# Fitting an antibody to a Yersinia chaperone

The surface this antibody Fv covers on a Yersinia chaperone protein is made mostly of strands, with hydrophobic side chains set among acidic ones and loops at the edges.

Target sequence: MDESSQLLLQYFATYPHEEGDYININGEYIVYIDTNDDKAELICPFTPVPQQYDSLLQLLSYNYGSKVIFSAADGLVLATTYIDMNDEAEQITEQFQRYLAYIVQTKEQVAYL

Starting antibody: VH: EVQLVQSGAEVKKPGASVKVSCKASGYTFTFSYMHWVRQAPGQGLEWMGRIDASNGDTNYAQKFQGRVTMTRDTSISTAYMELSRLRSDDTAVYYCARNTIDYWGQGTLVTVSS VL: QSVLTQPPSVSEAPRQRVTISCSGSSSKRRLYAEHWYQQLPGKAPKLLIYYAIKRPAGVSDRFSGSKSGTSASLAISGLQSEDEADYYCAALNLRTSSAVFGGGTKLTVL

Backbone model:
């Protein structure tokens, strides 16, 4: 079972969460989660904002056509997505899975920026 | 280099108002928030509120709602905090801090005489 | 006066490790990120850790943050006399940019 699938299973094993809604990815990243009846917002403070022009363009290029948007706040890149909670349950679960897999995968790529 | 330079110490009487300024340099002022945090002598840090430097939107701690006004002047990259109807327990050092509270001003001592 | 609970004081010998807890930061509010600040006597606070686990440039790797359950922790390893200070956790809302500070912890290096 890959890393993102294990994290998702652990998260949903205790759902709904009465205290703090987040996923801790190996102590390296915290995915903050806010869910209501209509939307789930997932925010991961990711890496320091790159200073090199080419690195910034690379980061922006990830946004084109992506459901995960990189933005900058407080010197950090934030990876954000929204999930429509009115979708079919299978679609909701798949979107969570894709986000976590994307975060896990992208941490490797960004380490070289 | 990021710098936040605050106005000098003030002595006020109960019932007066004080307006503290915070001049920013070394970054794009309008791309960030400015927070105000105070610290009474021998006490902890107390968040008062923040202003979005780009549009002037504010969010105040409930304790200060109705007594605090935060403004900014983007032409001189300066944020302001005004506290009205001062009481002796408003004696504190008042700090500005930008963004998610990552860089702090030097602090401004406001003394409200009893 | 704060919803964030810290021990009022901690102490430890030089070169040892100490941890400071911050309870209540994750349990009550969504999208609250924990930050840690050091305040040396007579100085303005300085950011040590942001988003629970990130260390800004220029901060020694002797400082680390962690987050588990409903609390966050600051760890300081290799304690030095210049680490004597007050330490504050804060919870900052990622959506509204509102914040709350813990009551602070006085660290004494024995």

Every structure and outcome here is computed, and none is measured. Numbering runs sequentially along each chain. Each variant is compared with the baseline, the best design so far.

## The light chain across the strands

Light-chain Ile53, in CDR-L2, rests against target Glu28, Tyr29 and Ile30. Can threonine take its place, as I53T? The substitution is predicted to be severely damaging, and no reliable pose emerges. Threonine keeps the branched shape but is smaller and polar, so it probably covers this patch poorly.

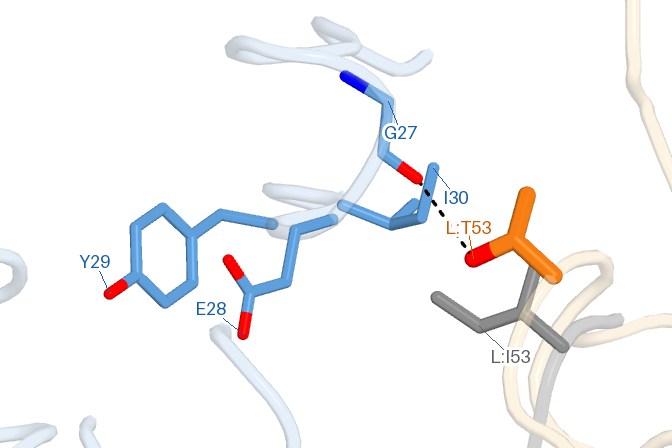
Light-chain I53T by target Glu28, Tyr29 and Ile30, with the old side chain gray, the new one orange and the target's residues blue. Here and below, any dashes link polar atoms that lie close in one sampled model; the description keeps to bonds found in a majority of the models.

Light-chain Ala33 lies on target Tyr32, while light-chain Arg95 forms salt bridges with target Asp34 and Glu41. What does A33Y/R95S do? Computed binding goes down steeply, leaving no dependable pose. Crowding by the new ring, loss of the salt bridges, or both could be responsible.

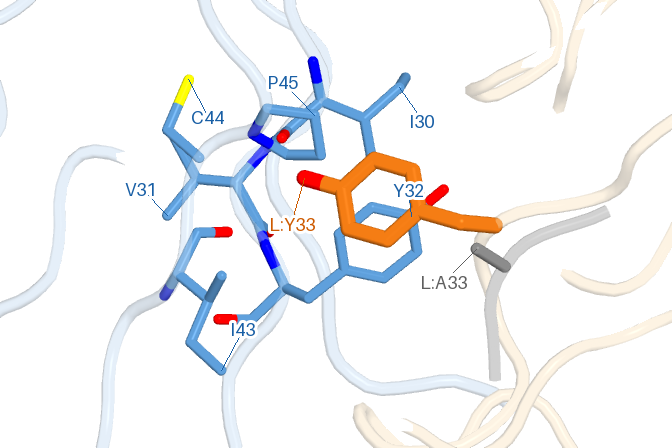
Light-chain A33Y, laid onto the baseline pose, near target Tyr32, Ile43 and Pro45.

Light-chain Tyr51 leans on target Pro45 and Leu76. How does Y51R fare? It comes out far behind in the prediction, without a convincing placement. In this baseline, a flexible, charged side chain seems a poor replacement for a ring on a nonpolar surface.

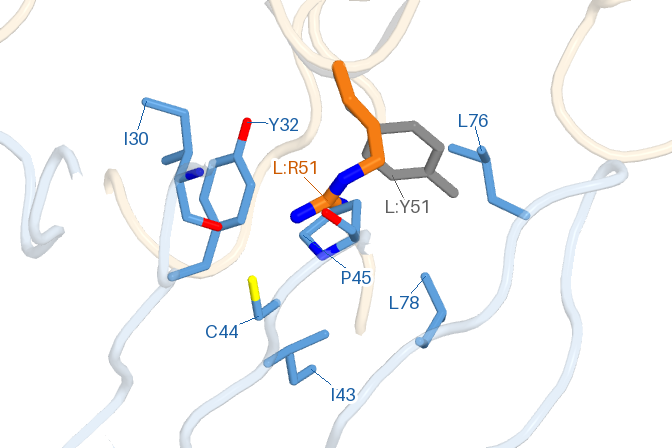
Light-chain Y51R, laid onto the baseline pose, near target Pro45, Leu76 and Leu78.

Light-chain Arg30 pairs with target Asp21 and Asp34, alongside the bridges from light-chain Arg95. What happens when R30W/R95S replaces both arginines? Computed binding falls sharply and the pose becomes uncertain. These acids plausibly need positive partners, though neither substitution is tested alone.

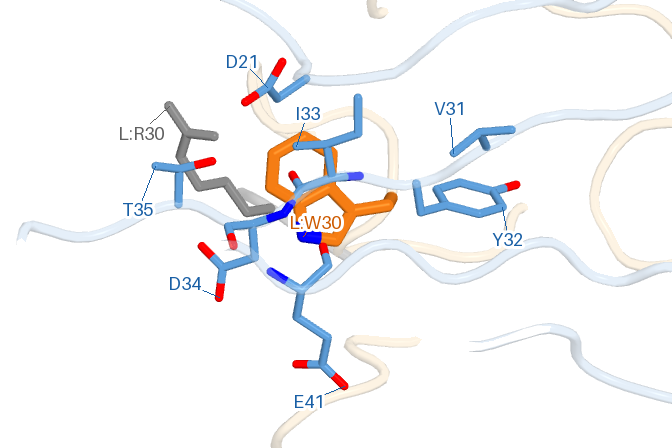
Light-chain R30W, laid onto the baseline pose, near target Asp21, Asp34 and Glu41.

## The Asp74 loop and its surroundings

Heavy-chain Phe31 has no consistent target contact, and heavy-chain Thr100, in CDR-H3, touches target Asp74. Does F31R/T100Y change the picture? The pair is predicted to be advantageous and becomes the baseline.

Heavy-chain Tyr100 makes a backbone-to-backbone hydrogen bond with target Asp74 and reaches target Leu76, while heavy-chain Arg31 finds no steady partner. The light chain gains some packing and loses hydrogen bonds to target Asn24 and Phe46. The ring's reach is an appealing explanation, but the arginine's charge may also help against an acidic target.

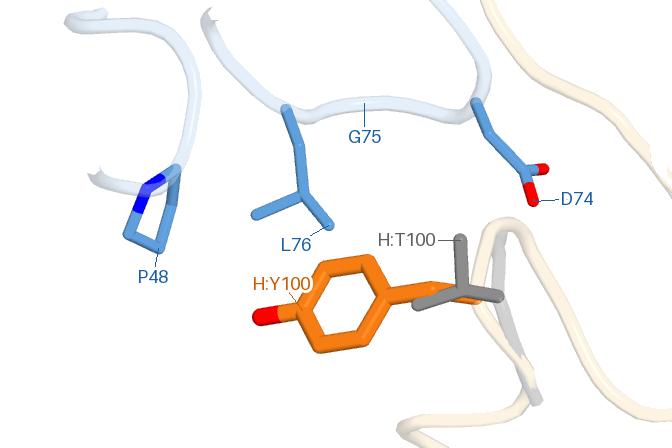
Heavy-chain T100Y, with the old binder laid onto the new pose, by target Pro48, Asp74, Gly75 and Leu76.

Back in CDR-L1, light-chain Arg29 only grazes target Gly20. Will R29M matter? It comes out ahead in the prediction and is carried forward. The methionine merely brushes target Asp21. Elsewhere, light-chain Lys67 regains its backbone hydrogen bond to target Asn24, some packing is lost, and light-chain Lys54 now lies near target Lys107. These contacts do not clearly explain the gain.

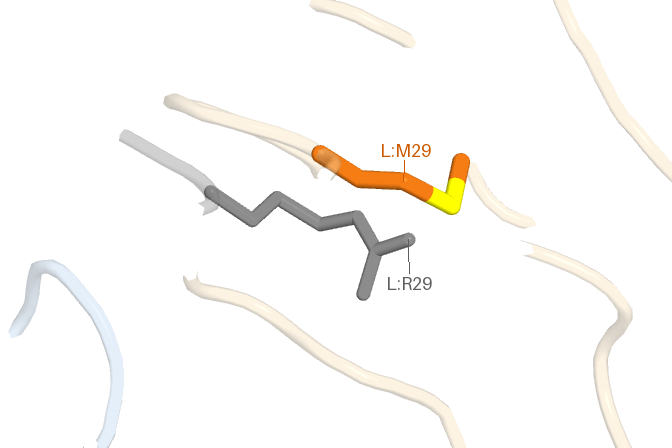
Light-chain R29M, with no target residue close enough to draw.

Heavy-chain Tyr33 sits against target Asp74, and light-chain Tyr51 still covers target Pro45 and Leu76. What follows from heavy-chain Y33N together with light-chain Y51R? The pair is predicted to be tolerated, about level with the baseline, which stays.

Heavy-chain Asn33 and His35 both hydrogen-bond to target Asp74. Light-chain Arg51 retains the ring's packing partners and bonds to the backbone of target Pro45 and Phe46. Its effect thus seems to depend on context: the updated baseline or the accompanying asparagine may let it settle where it earlier could not.

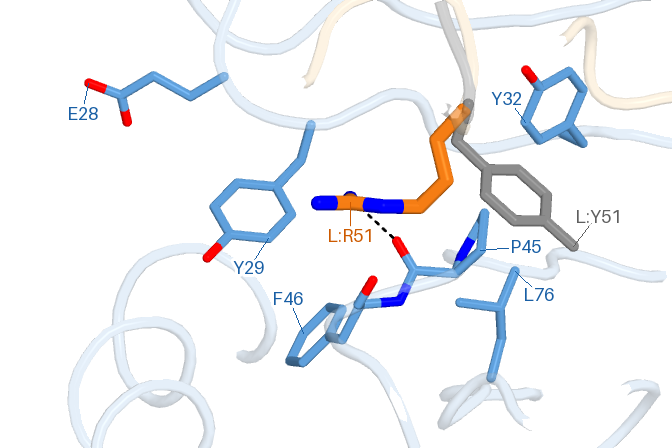
Light-chain Y51R by target Pro45, Phe46 and Leu76.

## CDR-L1 and the heavy-chain contacts

Light-chain Leu31 nestles against target Asp21 and Asp34, and its backbone hydrogen-bonds to the former. Would L31K suit these acids? Computed binding goes down heavily, with no trustworthy pose. Complementary charge is apparently not enough to replace leucine's compact, nonpolar shape.

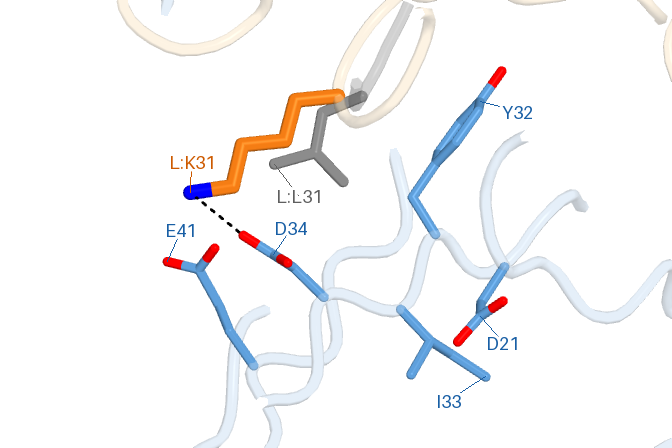
Light-chain L31K near target Asp21, Tyr32 and Asp34.

Heavy-chain Tyr100 holds target Asp74 through its backbone and touches target Gly75. What if heavy-chain Y100K is combined with light-chain L31Y, replacing that same leucine by the acids? The variant lands far behind in the prediction and cannot be placed with confidence. One site loses a ring and the other gains one, and this result cannot separate their effects.

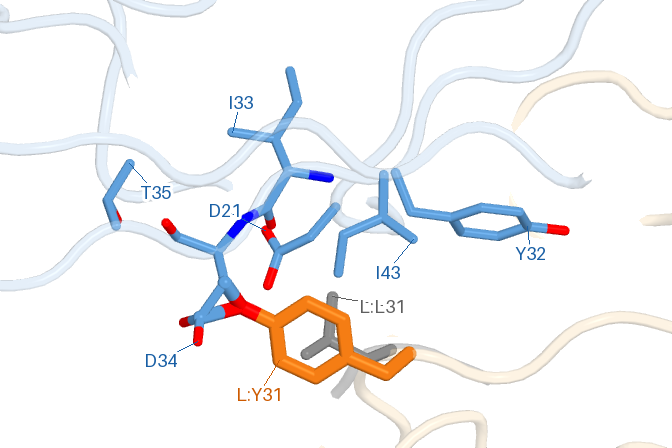
Light-chain L31Y near target Asp21, Tyr32, Asp34 and Ile43.

Could light-chain L31Q, neutral and nearer leucine's size, preserve the contacts with target Asp21 and Asp34? The prediction finds it strongly damaging. Glutamine keeps no stable hold on the target, perhaps because its amide favors water over the spot that leucine fills.

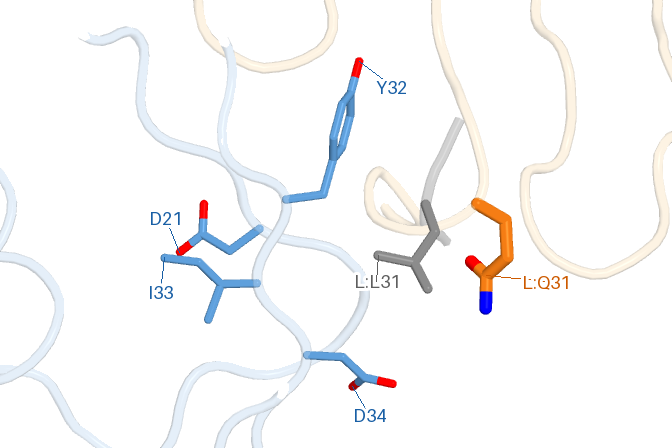
Light-chain L31Q near target Asp21, Tyr32 and Asp34.

Light-chain Ser26 skims target Glu18 and Gly20. Does removing its side chain with S26G make a difference? Computed binding goes down, plainly though not drastically. Glycine has no lasting target contact, but so faint a loss explains little. Extra flexibility in CDR-L1 may be the cost.

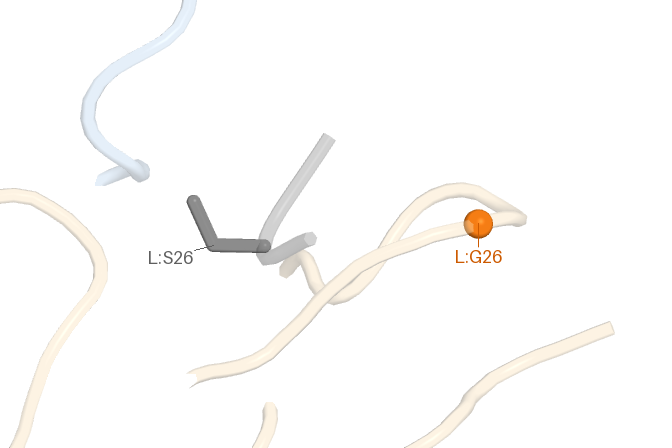
Light-chain S26G, with the old binder laid onto the new pose and no target residue near enough to show.

Heavy-chain Tyr100 lies along target Asp74 and Gly75, and light-chain Arg30 bridges to target Asp34. How does heavy-chain Y100W with light-chain R30M compare? The pair is predicted to be very damaging, and no credible pose results. Tryptophan may be too bulky, and methionine cannot form the salt bridge, so either could be at fault.

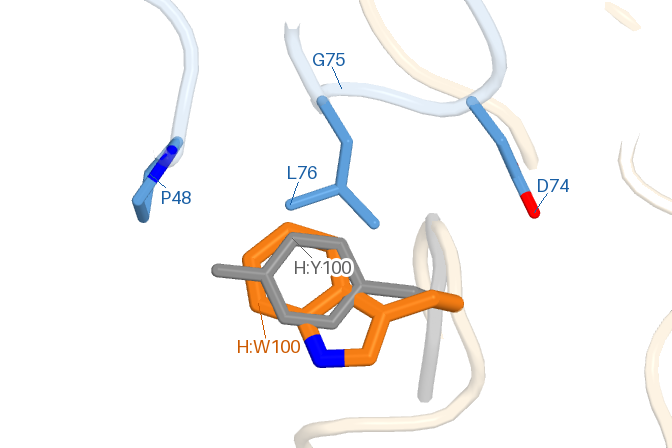
Heavy-chain Y100W by target Pro48, Asp74, Gly75 and Leu76.

Heavy-chain Y33S removes the ring that touches target Asp74. Is it missed? Computed binding is essentially unchanged, and the baseline keeps its tyrosine. Serine hydrogen-bonds to the aspartate and heavy-chain Arg50 forms a salt bridge with it, while the light chain loses its bond to target Asn24. As with asparagine, polar contacts seem able to stand in for the ring.

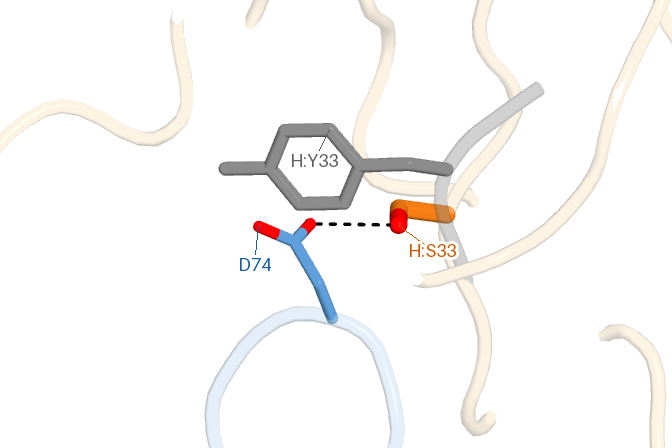
Heavy-chain Y33S beside target Asp74.

What does light-chain L31Y do by itself, replacing the leucine against target Asp21 and Asp34? It finishes far behind in the prediction. Tyrosine hydrogen-bonds to target Asp34 and touches target Ile43, but the backbone bond to target Asp21 is gone. The larger ring may displace the loop, and this substitution alone could account for the earlier result with heavy-chain Y100K.

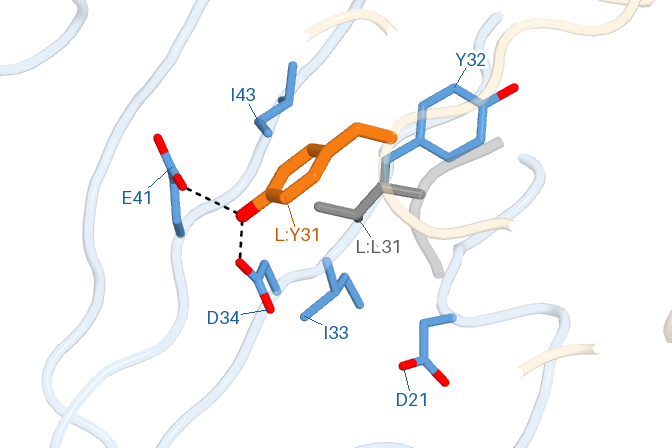
Light-chain L31Y by target Asp21, Asp34 and Ile43.

## Charge in CDR-L2 and CDR-L1

Light-chain Lys54 touches target Pro45 and sits close to target Lys107. What comes of reversing its charge with K54D? Computed binding goes up, and this variant becomes the baseline. The aspartate has no persistent target contact, so relief of repulsion between the lysines is a likelier cause than a new salt bridge. Heavy-chain His35 also gains a hydrogen bond to target Asp74.

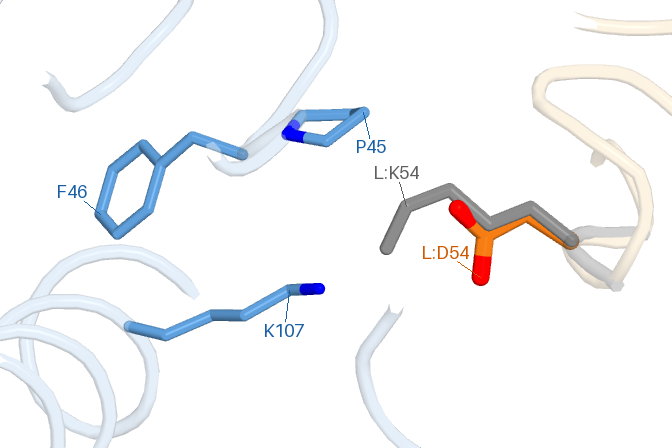
Light-chain K54D with target Pro45, Phe46 and Lys107.

In this baseline, light-chain Leu31 touches target Asp34 and Ile43 and keeps its backbone bond to target Asp21. How does an aspartate fare here, as L31D? It is predicted to be highly damaging, and the baseline stands.

The new residue makes no steady contact and the pose shifts. Light-chain Asp54 now pairs with target Lys107, but heavy-chain Tyr33, His35 and Asn99 lose contacts with target Asp74 and Gly75. Repulsion from the nearby acids probably adds to the loss of leucine's fit.

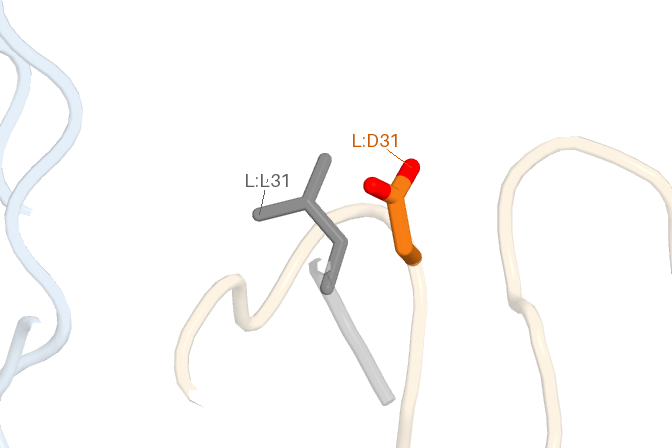
Light-chain L31D, with the old binder laid onto the new pose and no target residue within drawing range.

## What this surface favors

The best design carries heavy-chain F31R/T100Y and light-chain R29M/K54D. It comes out far ahead of the start in the prediction, with a confidently modelled interface.

Its sequence: VH: EVQLVQSGAEVKKPGASVKVSCKASGYTFTRSYMHWVRQAPGQGLEWMGRIDASNGDTNYAQKFQGRVTMTRDTSISTAYMELSRLRSDDTAVYYCARNYIDYWGQGTLVTVSS VL: QSVLTQPPSVSEAPRQRVTISCSGSSSKMRLYAEHWYQQLPGKAPKLLIYYAIDRPAGVSDRFSGSKSGTSASLAISGLQSEDEADYYCAALNLRTSSAVFGGGTKLTVL

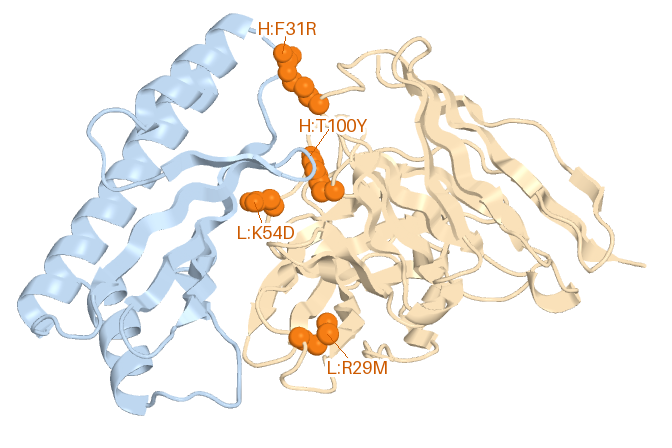
The final complex, with the target pale blue, the binder pale orange and side chains that differ from the start as orange spheres.

The predictions favor close nonpolar fits on the light chain: leucine at 31 against target Asp34 and Ile43, and isoleucine at 53 against target Glu28 to Ile30. Tyrosine is the safer choice at light-chain 51, over target Pro45, Leu76 and Leu78, since arginine is tolerated in only one setting. Light-chain framework residues 67 to 69 add backbone hydrogen bonds to target Tyr22 and Asn24.

On the heavy chain, they favor Tyr100 along target Asp74 to Leu76, although it is never tested alone. Heavy-chain 33 is more forgiving, accepting tyrosine or a small hydrogen-bonding side chain.

Favored charges are local. Light-chain Arg95 faces target Asp34 and Glu41, while aspartate is preferred to lysine at light-chain 54, near target Lys107. The predictions argue against charged, polar or bulky replacements for light-chain Leu31, threonine at light-chain 53 and glycine at light-chain 26. They also disfavor every variant lacking light-chain Arg30 or Arg95, though each of those carries a second substitution.